# Sequence edits to a nanobody modelled against a dynein light chain

The target is a dynein light chain from Chattonellaceae: MSKSKKSKRGGSSEPEPDEIYDFPLLQEAAGKVAQEALARVLEGQRFHPAKVAEWTDLVCQETLAGLRGLSRGLKFAVSCLVFQKGAEGEGVAEAAPLATTVCGHWDPARDGALSLRWENASIGCLLVVSGYAL

The starting binder is a nanobody, numbered sequentially along its chain: QVKLEESGGGLVQAGRSLRLSCAASEHPDKFNWIGWFRQAPGKERESVAVIFSKVGATSYADSVKGRFTISRDNAKKTLYLQMNSLKPEDTAVYYCAALRADRPGRVSWGQGTQVTVSS

Structure prediction before any mutation:
């Protein structure tokens, strides 16, 4: 009985959905999930080069766990970049503003991405969450 | 399976308002999400507005932003959809739907309530 609901999306006469399959519908919720995950891992931390690999892995794991609570039907990918902020009064070599973008050859009604910036006194982070109706 | 029962649909003139209700058999904390969907004749079912209970977020379809407001009353186990500035394009059967936090669960759907918006 549980098989026929796996039809592809985007066509007419789609069956009743088993999950939410529209990433754009999830964007605000996904942002909150990601912000909470970032805070859980990075809040209260000072930048430490030896910790970066651990932090990025934990942020990705925590974010993915929260995203599964929003939708179990979308495929998600999470990319996390952690970097050291410059001291106040001295920009971090006043690097150019960081930006990220994600593009796909996808269905914009179903698929998408969001980018988040998080920081504390010494740590900066850029997180990208993308979701795909596959 | 969660039981969901919609009410409040009807025939209404364009520009006017309606409020839909959905009585749920479970406390809202039991849901990953609960929301309103709609299906016009000959069209696929689309999401209208959803509450993601665990994260405290809501989402709206672009076509209803600014006009529709989803809300809930946890004590009454009731979900609402306030529909203002109704347009003929809003004519559809409106469904309440929810997904329990239970991993093996499926989306539960109500029977639907008809909303018809006349010019």
């Amino acid at each position: 009985m549980s098989k026929s609901k796996k039809s592809k999306r985007g066509g007419s006469s789609e069956p009743e959905p088993d999950e939410i399959y529209d990433f754009p519908l999830l964007q605000e919720a996904a942002g909150k999930v990601a912000q909470e995950a970032l805070a859980r891992v990075l809040e209260g931390q000072r930048f430490h080069p030896a910790k970066v690999a651990e932090w990025t892995d934990l942020v990705c794991q925590e974010t993915l766990a929260g995203l599964r609570g929003l939708s179990r039907g979308l495929k998600f990918a999470v990319s996390c970049l952690v970097f050291q902020k410059g001291a106040e009064g001295e920009g971090v070599a006043e690097a150019a503003p960081l930006a990220t973008t994600v593009c796909g050859h996808w269905d914009p009604a179903r698929d998408g991405a969001l980018s988040l910036r998080w920081e504390n006194a010494s740590i900066g982070c850029l997180l990208v969450v993308s979701g795909y109706a596959l | 399976q969660v039981k969901l029962e919609e009410s409040g649909g009807g025939l209404v003139q364009a520009g006017r308002s309606l409020r839909l209700s959905c009585a749920a058999s479970e406390h809202p904390d039991k849901f990953n999400w609960i929301g309103w969907f709609r299906q016009a004749p000959g069209k696929e079912r689309e999401s209208v507005a959803v509450i993601f209970s665990k994260v405290g977020a809501t989402s709206y379809a672009d076509s209803v932003k600014g006009r529709f407001t989803i809300s809930r009353d946890n004590a009454k186990k009731t979900l609402y959809l306030q529909m203002n500035s109704l347009k003929p394009e809003d004519t559809a059967v409106y469904y309440c739907a929810a997904l329990r936090a239970d991993r093996p669960g499926r989306v539960s759907w109500g029977q639907g309530t008809q909303v018809t918006v006349s010019s």

All structures and outcomes here are computed, with each edit judged from a predicted interface rather than measured.

## Round 1: leucine in place of Phe52, tyrosine in place of Arg100

The binder's Phe52, in CDR2, packs against the target's Ile20, Leu26, Ala29 and Leu70, while Arg100 in CDR3 has no steady partner. The variant is predicted to bind far worse than the starting design, which remains the baseline. No reliable pose emerges. Leucine may be too small to span this hydrophobic patch, though the tyrosine could also contribute.

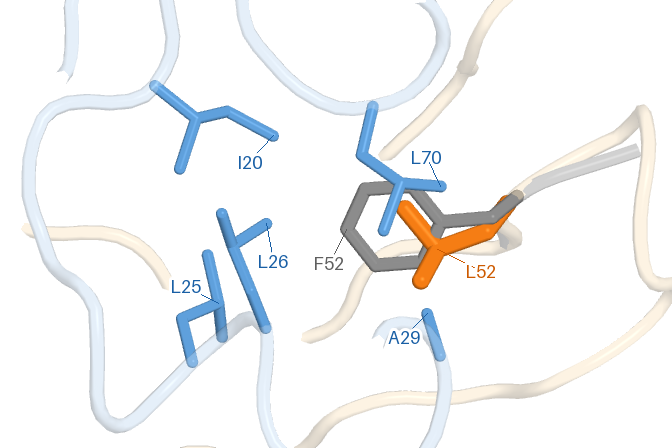
Leucine (orange) in place of Phe52 (gray), overlaid on the earlier pose beside the target's Ile20, Leu26, Ala29 and Leu70 (blue). Dashes in these pictures mark polar contacts in a single prediction; the description keeps to bonds found in a majority of the models.

## Round 2: phenylalanine in place of Trp33, alanine in place of Pro104

In CDR1, Trp33 rests on the target's Ile20; in CDR3, Pro104 grazes the target's Arg72. Together the edits are predicted to impair binding severely, and the complex cannot be modelled with confidence. A smaller ring might cover Ile20 less well, or losing proline might loosen the loop.

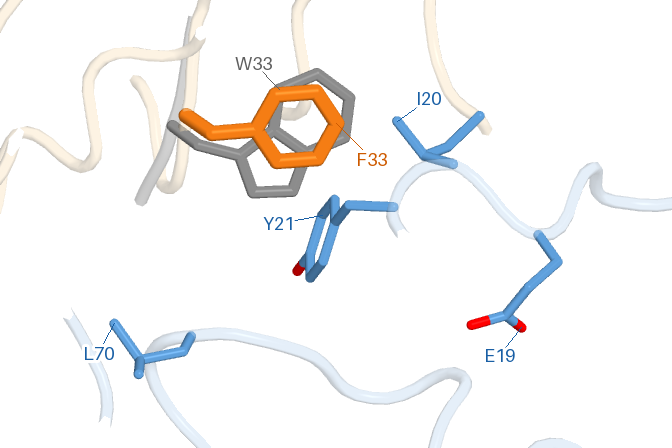
Phenylalanine in place of Trp33, near the target's Glu19, Ile20, Tyr21 and Leu70.

## Round 3: lysine in place of Phe52, phenylalanine in place of Gly56

Phe52 occupies the hydrophobic patch, and nearby Gly56 hydrogen-bonds through its backbone to the target's Lys32. This variant is expected to be a much weaker binder. Its placement is uncertain, but burying a charge among nonpolar residues is usually costly, and replacing glycine may strain the CDR2 turn.

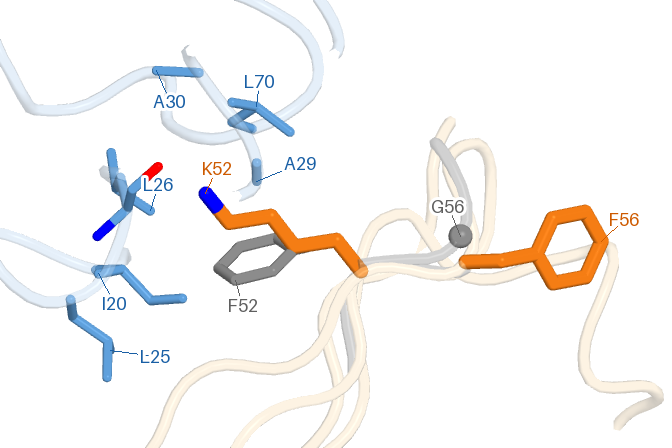
Lysine in place of Phe52 and phenylalanine in place of Gly56, overlaid on the earlier pose near the target's Ile20, Leu26, Ala29 and Leu70.

## Round 4: arginine in place of Gly105, threonine in place of Val107

Within CDR3, Gly105 brushes the target's Arg72 and Val107 lies against the target's Asp18. The pair is predicted to improve binding and enters the baseline. Arg105 still only brushes Arg72, but Thr107 hydrogen-bonds to the Asp18 backbone. Threonine keeps valine's shape while adding a hydroxyl, which plausibly suits this acidic loop, as might arginine's charge.

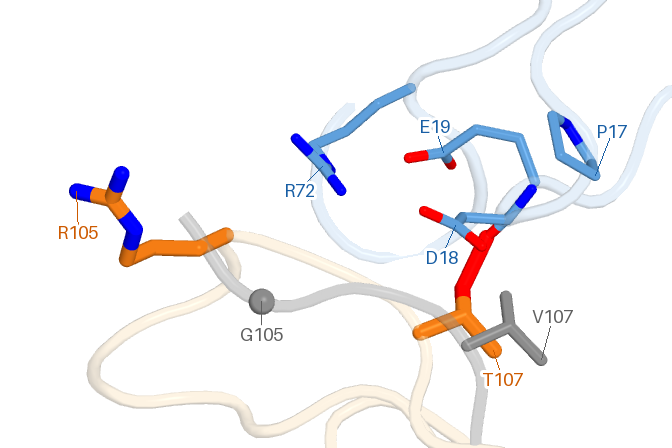
Threonine in place of Val107 and arginine in place of Gly105, with the target's Pro17, Asp18, Glu19 and Arg72.

## Round 5: tryptophan in place of Phe52, arginine in place of Pro104

Phe52 has its four nonpolar partners, and Pro104 now makes a backbone hydrogen bond to the target's Arg72. The variant is predicted to bind much worse. Trp52 reaches the same partners, but the pose shifts and Arg104 finds no steady contact. The binder's Thr107 and Trp109 engage the target's Pro17, while its Asn32 and Phe37 lose the target's Gly69 and Ile20, respectively. The larger ring may be displacing the binder.

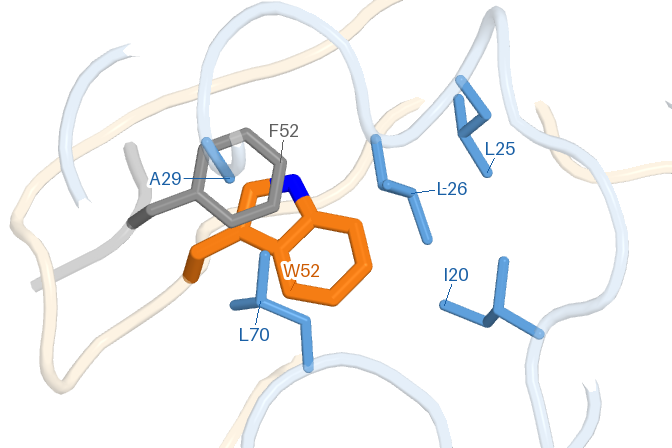
Tryptophan in place of Phe52, among the target's Ile20, Leu26, Ala29 and Leu70.

## Round 6: arginine in place of Ser59, serine in place of Arg106

Ser59 in CDR2 packs against the target's Leu25 and hydrogen-bonds to its backbone, whereas Arg106 in CDR3 has no consistent contact. A far weaker binder is expected, and no dependable pose is found. Arginine is probably too long for serine's close approach to the backbone.

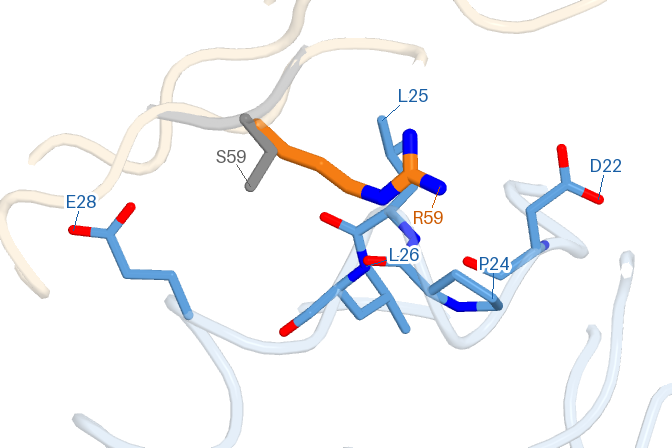
Arginine in place of Ser59, overlaid on the earlier pose near the target's Pro24, Leu25 and Glu28.

## Round 7: lysine in place of Thr58, leucine in place of Arg105

Thr58 in CDR2 lightly touches the target's Glu28, as Arg105 does the target's Arg72. The edits are predicted to impair binding, so the baseline stands. Lys58 forms no salt bridge with Glu28, and Leu105 only skims the target's Glu19 and Arg72. The pose shifts, bringing the binder's Trp109 onto the target's Pro17. Leucine may suit these charged surroundings poorly, but the contacts give no clear explanation.

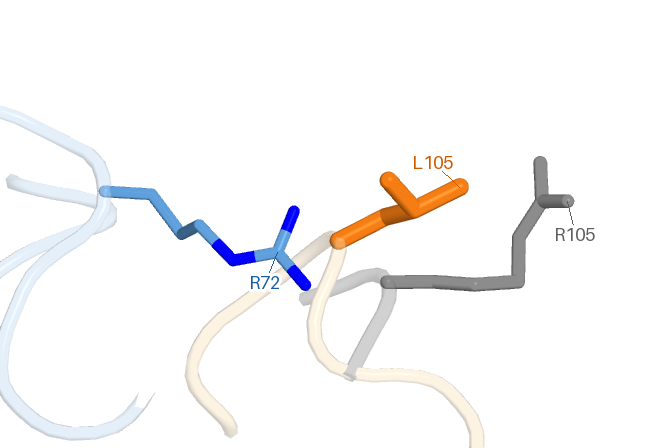
Leucine in place of Arg105, beside the target's Arg72.

## Round 8: tryptophan in place of Phe52, isoleucine in place of Leu99

Phe52 sits in the hydrophobic patch, while Leu99 in CDR3 has only marginal contact with the target's Gly69 and Arg72. This combination is predicted to bind far worse and yields no trustworthy pose. Tryptophan has now fared badly with two different companion edits, suggesting that it is too bulky here.

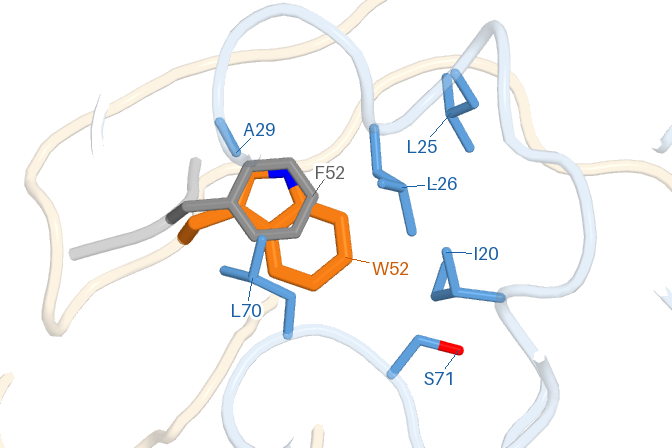
Tryptophan in place of Phe52, with the target's Ile20, Leu26, Ala29 and Leu70.

## Round 9: isoleucine in place of Ala57, arginine in place of Pro104

Ala57 in CDR2 lies against the target's Glu28 and Ala29, and Pro104 has its backbone bond to the target's Arg72. The result is expected to be a stronger binder, and both edits join the baseline. Ile57 keeps alanine's partners and reaches the target's Lys32, on which the binder's Val55 now also packs, although the Gly56 hydrogen bond disappears. Arg104 sits near a like charge, the target's Arg68, so fuller packing along the helix is the likelier benefit. That arginine is tolerated here also points to tryptophan as the problem in round 5.

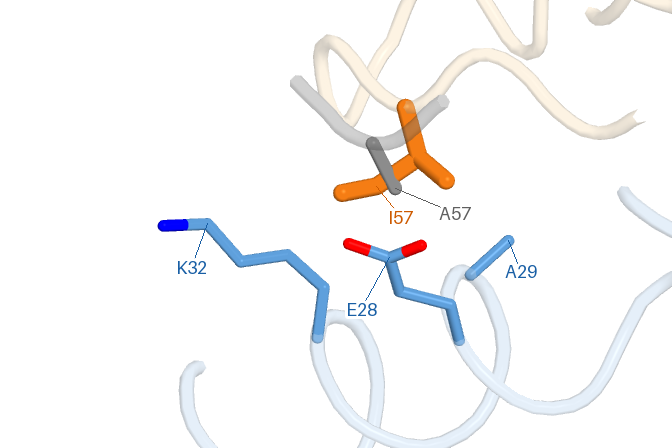
Isoleucine in place of Ala57, against the target's Glu28, Ala29 and Lys32.

## Round 10: arginine in place of Val55, leucine in place of Arg106

Val55 in CDR2 contacts the target's Ala29 and Lys32, and Arg106 now rests on the target's Pro17. The edits are predicted to impair binding greatly. Arg55 packs against the target's Lys32 and Val33 and forms a salt bridge with its Glu36, while Leu106 touches its Pro17, Asp18, Glu19 and Arg72. These added contacts come with a shifted pose and the loss of valine's packing on Ala29, which may matter more.

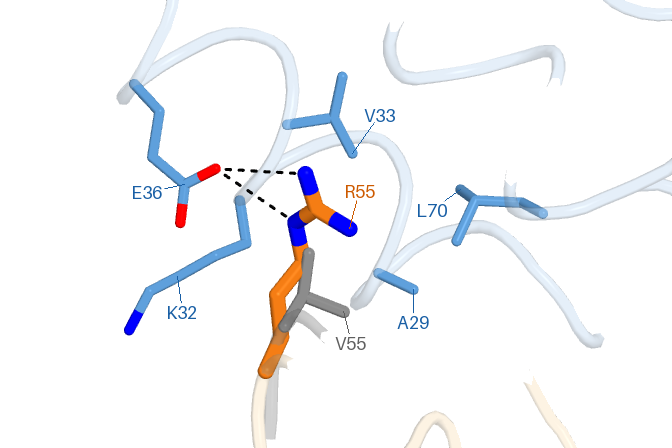
Arginine in place of Val55, with the target's Ala29, Lys32, Val33 and Glu36.

## Round 11: lysine in place of Asn32, isoleucine in place of Asp102

Asn32 in CDR1 nestles against the target's Gly69, and Asp102 in CDR3 grazes the target's Arg72. The variant is predicted to bind much worse. Lys32 of the binder scarcely reaches Gly69, and Ile102 has no steady partner. The binder's Arg106 gains a salt bridge to the target's Asp18, but its Val55 loses the target's Lys32. Both edits make the binder more positive near the target's Arg68 and Arg72, which may be unfavorable.

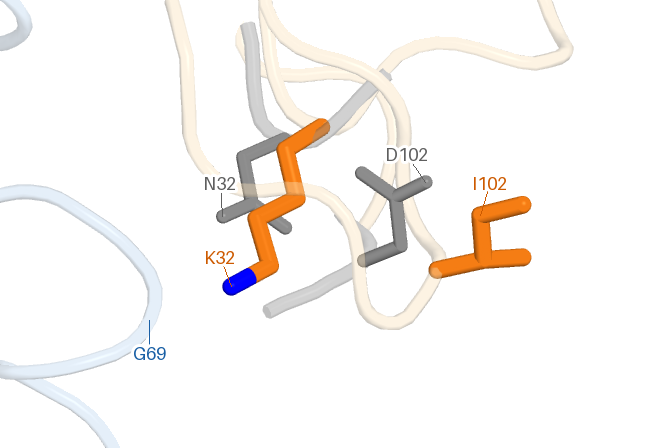
Lysine in place of Asn32 and isoleucine in place of Asp102, with the target's Gly69.

## Round 12: arginine in place of Ser59, glycine in place of Arg104

Ser59 holds the target's Leu25, while Arg104 lies close to the target's Arg68. The pair is expected to give a far weaker binder, and the model settles on no convincing pose. Any relief of charge repulsion is apparently outweighed, probably by crowding at position 59, as in round 6.

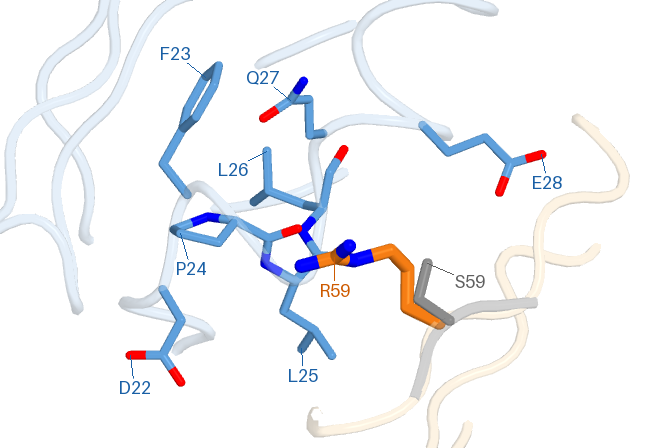
Arginine in place of Ser59, overlaid on the earlier pose beside the target's Pro24, Leu25, Leu26 and Glu28.

## Round 13: threonine in place of Asn32, phenylalanine in place of Arg105

Asn32 packs against the target's Gly69, and Arg105 brushes the target's Arg72. With both replaced, the nanobody is predicted to bind far worse. The pose moves, leaving Thr32 only faintly in contact with Gly69 and Phe105 with the target's Glu19. As in round 11, losing asparagine's close fit may contribute, and a nonpolar residue at 105 again finds little to hold.

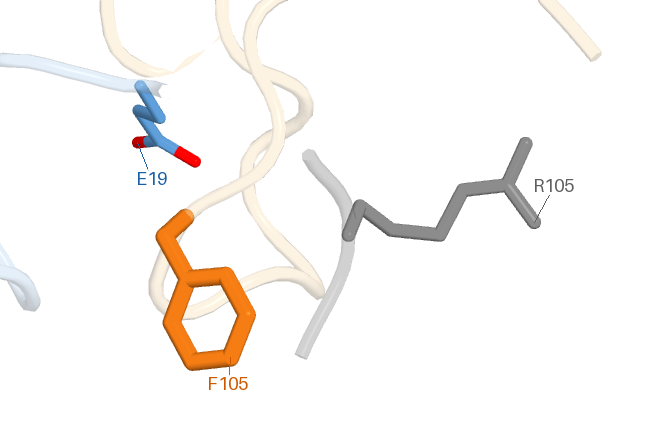
Phenylalanine in place of Arg105 near the target's Glu19, with the earlier binder overlaid on the new pose.

## Round 14: leucine in place of Phe52, valine in place of Leu99

Phe52 covers the hydrophobic patch, and Leu99 skims the target's Gly69 and Arg72. Shortening both is predicted to impair binding severely. The pose is again unreliable, and the echo of round 1 suggests that leucine cannot stand in for the aromatic ring.

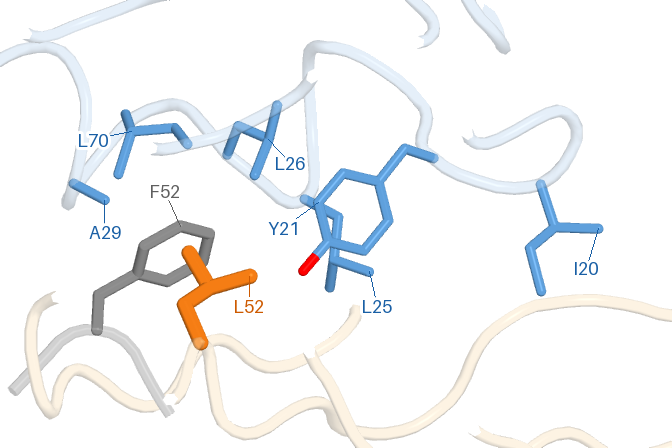
Leucine in place of Phe52, among the target's Ile20, Leu26, Ala29 and Leu70.

## Round 15: glutamine in place of Leu99, proline in place of Arg103

Leu99 makes only glancing contact with the target's Gly69 and Arg72, and Arg103, also in CDR3, has no steady partner. This variant is predicted to bind better and becomes the baseline. Gln99 hydrogen-bonds to the target's Glu19 and Asp18 backbone and packs against Arg72. Pro103 makes a backbone hydrogen bond to Arg72, and the binder's Trp109 settles on the target's Pro17. An amide probably suits this polar site better than a hydrocarbon, and proline may steady the loop, though their contributions cannot be separated.

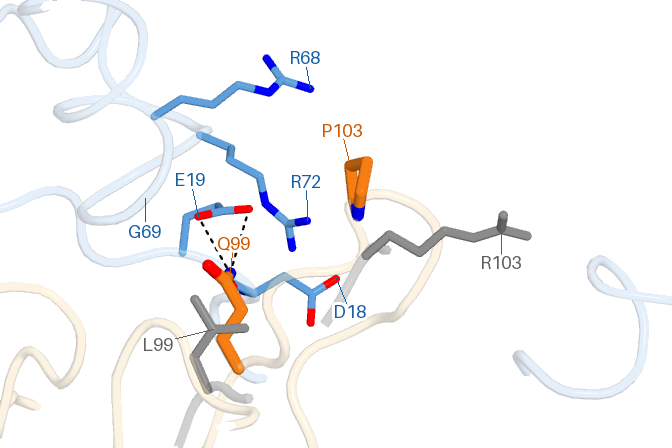
Glutamine in place of Leu99 and proline in place of Arg103, with the target's Asp18, Glu19, Gly69 and Arg72.

## Round 16: asparagine in place of Ser59, tyrosine in place of Arg106

Ser59 bonds to the backbone of the target's Leu25, and Arg106 forms a salt bridge with the target's Asp18. The variant is expected to be a much weaker binder, and it cannot be placed confidently. Even asparagine may be too large at 59, although the edit at 106 also removes the charge that paired with Asp18.

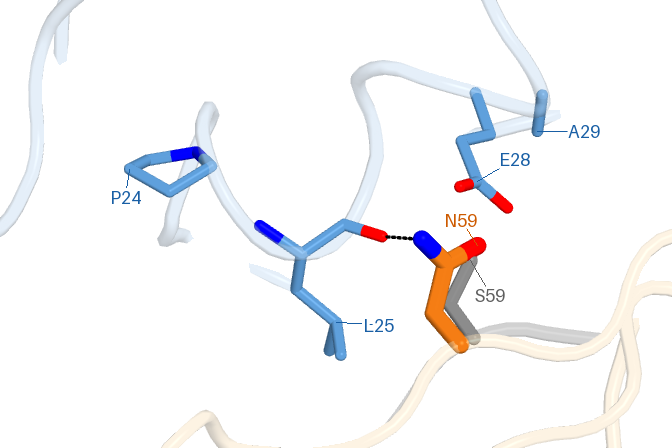
Asparagine in place of Ser59, near the target's Pro24, Leu25, Glu28 and Ala29.

## Round 17: methionine in place of Arg100, proline in place of Arg106

Arg100 now grazes the target's Arg72, while Arg106 pairs with the target's Asp18. The variant is predicted to bind about as well as the baseline, which is retained. Met100 makes a backbone hydrogen bond to Arg72, which Pro106 just touches, and the binder's Trp109 packs against Asp18 and bonds to its backbone. Two salt bridges vanish: that of Arg106, and one between the binder's Glu44 and the target's Arg110. The gains may offset the losses, and neither bridge appears essential.

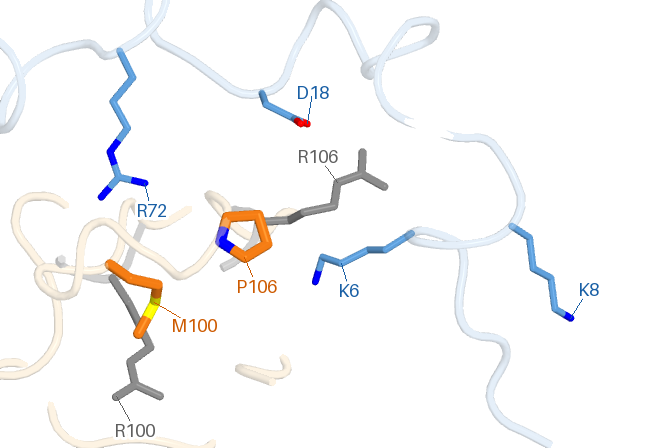
Proline in place of Arg106 and methionine in place of Arg100, with the target's Lys6, Lys8, Asp18 and Arg72.

## Round 18: isoleucine in place of Phe52, glutamine in place of Arg105

Phe52 retains its four partners, and Arg105 now has a backbone hydrogen bond to the target's Arg72. These edits are predicted to impair binding greatly. Ile52 reaches only the target's Ala29, and Gln105 has no steady contact. The binder's Asn32, Val55 and Gln99 also lose their packing against the target's Gly69, Val33 and Arg72, respectively. An underfilled hydrophobic patch plausibly loosens the wider interface.

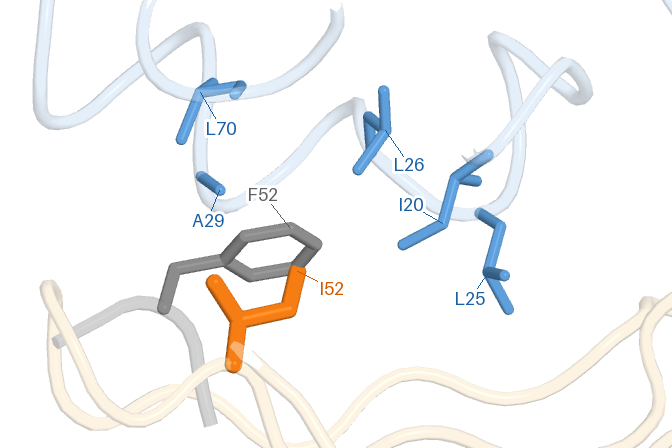
Isoleucine in place of Phe52, with the target's Ile20, Leu26, Ala29 and Leu70.

## The resulting design and what the target favors

The best design is the baseline from round 15: QVKLEESGGGLVQAGRSLRLSCAASEHPDKFNWIGWFRQAPGKERESVAVIFSKVGITSYADSVKGRFTISRDNAKKTLYLQMNSLKPEDTAVYYCAAQRADPRRRTSWGQGTQVTVSS

It carries Ile57, Gln99, Pro103, Arg104, Arg105 and Thr107. Its interface is modelled with confidence, and it is predicted to bind far better than the starting nanobody.

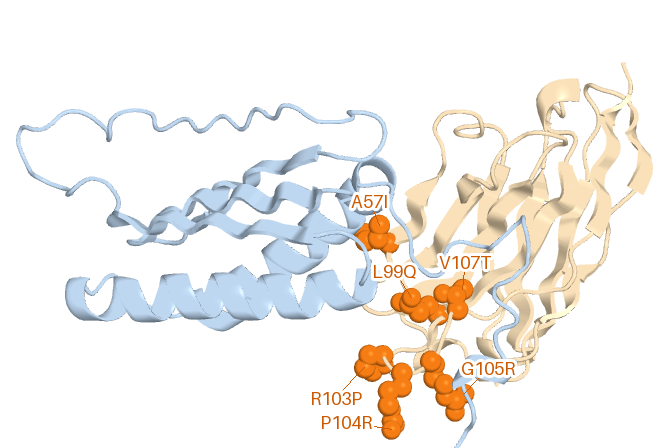
The final complex, with the target pale blue, the binder pale orange and the side chains that differ from the start as orange spheres.

Because edits always come in pairs, preferences at single positions remain inferences. The predictions most consistently favor phenylalanine at binder position 52, against the target's Ile20, Leu26, Ala29 and Leu70, with the binder's Trp33 and Val50 also covering Ile20. They favor branched nonpolar side chains at 55 and 57 along the target's helix from Glu28 to Val33, a small hydroxyl at 59 for its Leu25 backbone, and asparagine at 32 against its Gly69.

In CDR3, the predictions favor hydrogen bonding: glutamine at 99 and threonine at 107 for the target's Asp18 and Glu19, and backbone bonds from Pro103 and Arg105 to its Arg72. They weigh against smaller, larger or charged replacements at 52, longer side chains at 59 and nonpolar ones at 105, and against adding a salt bridge at the expense of close packing.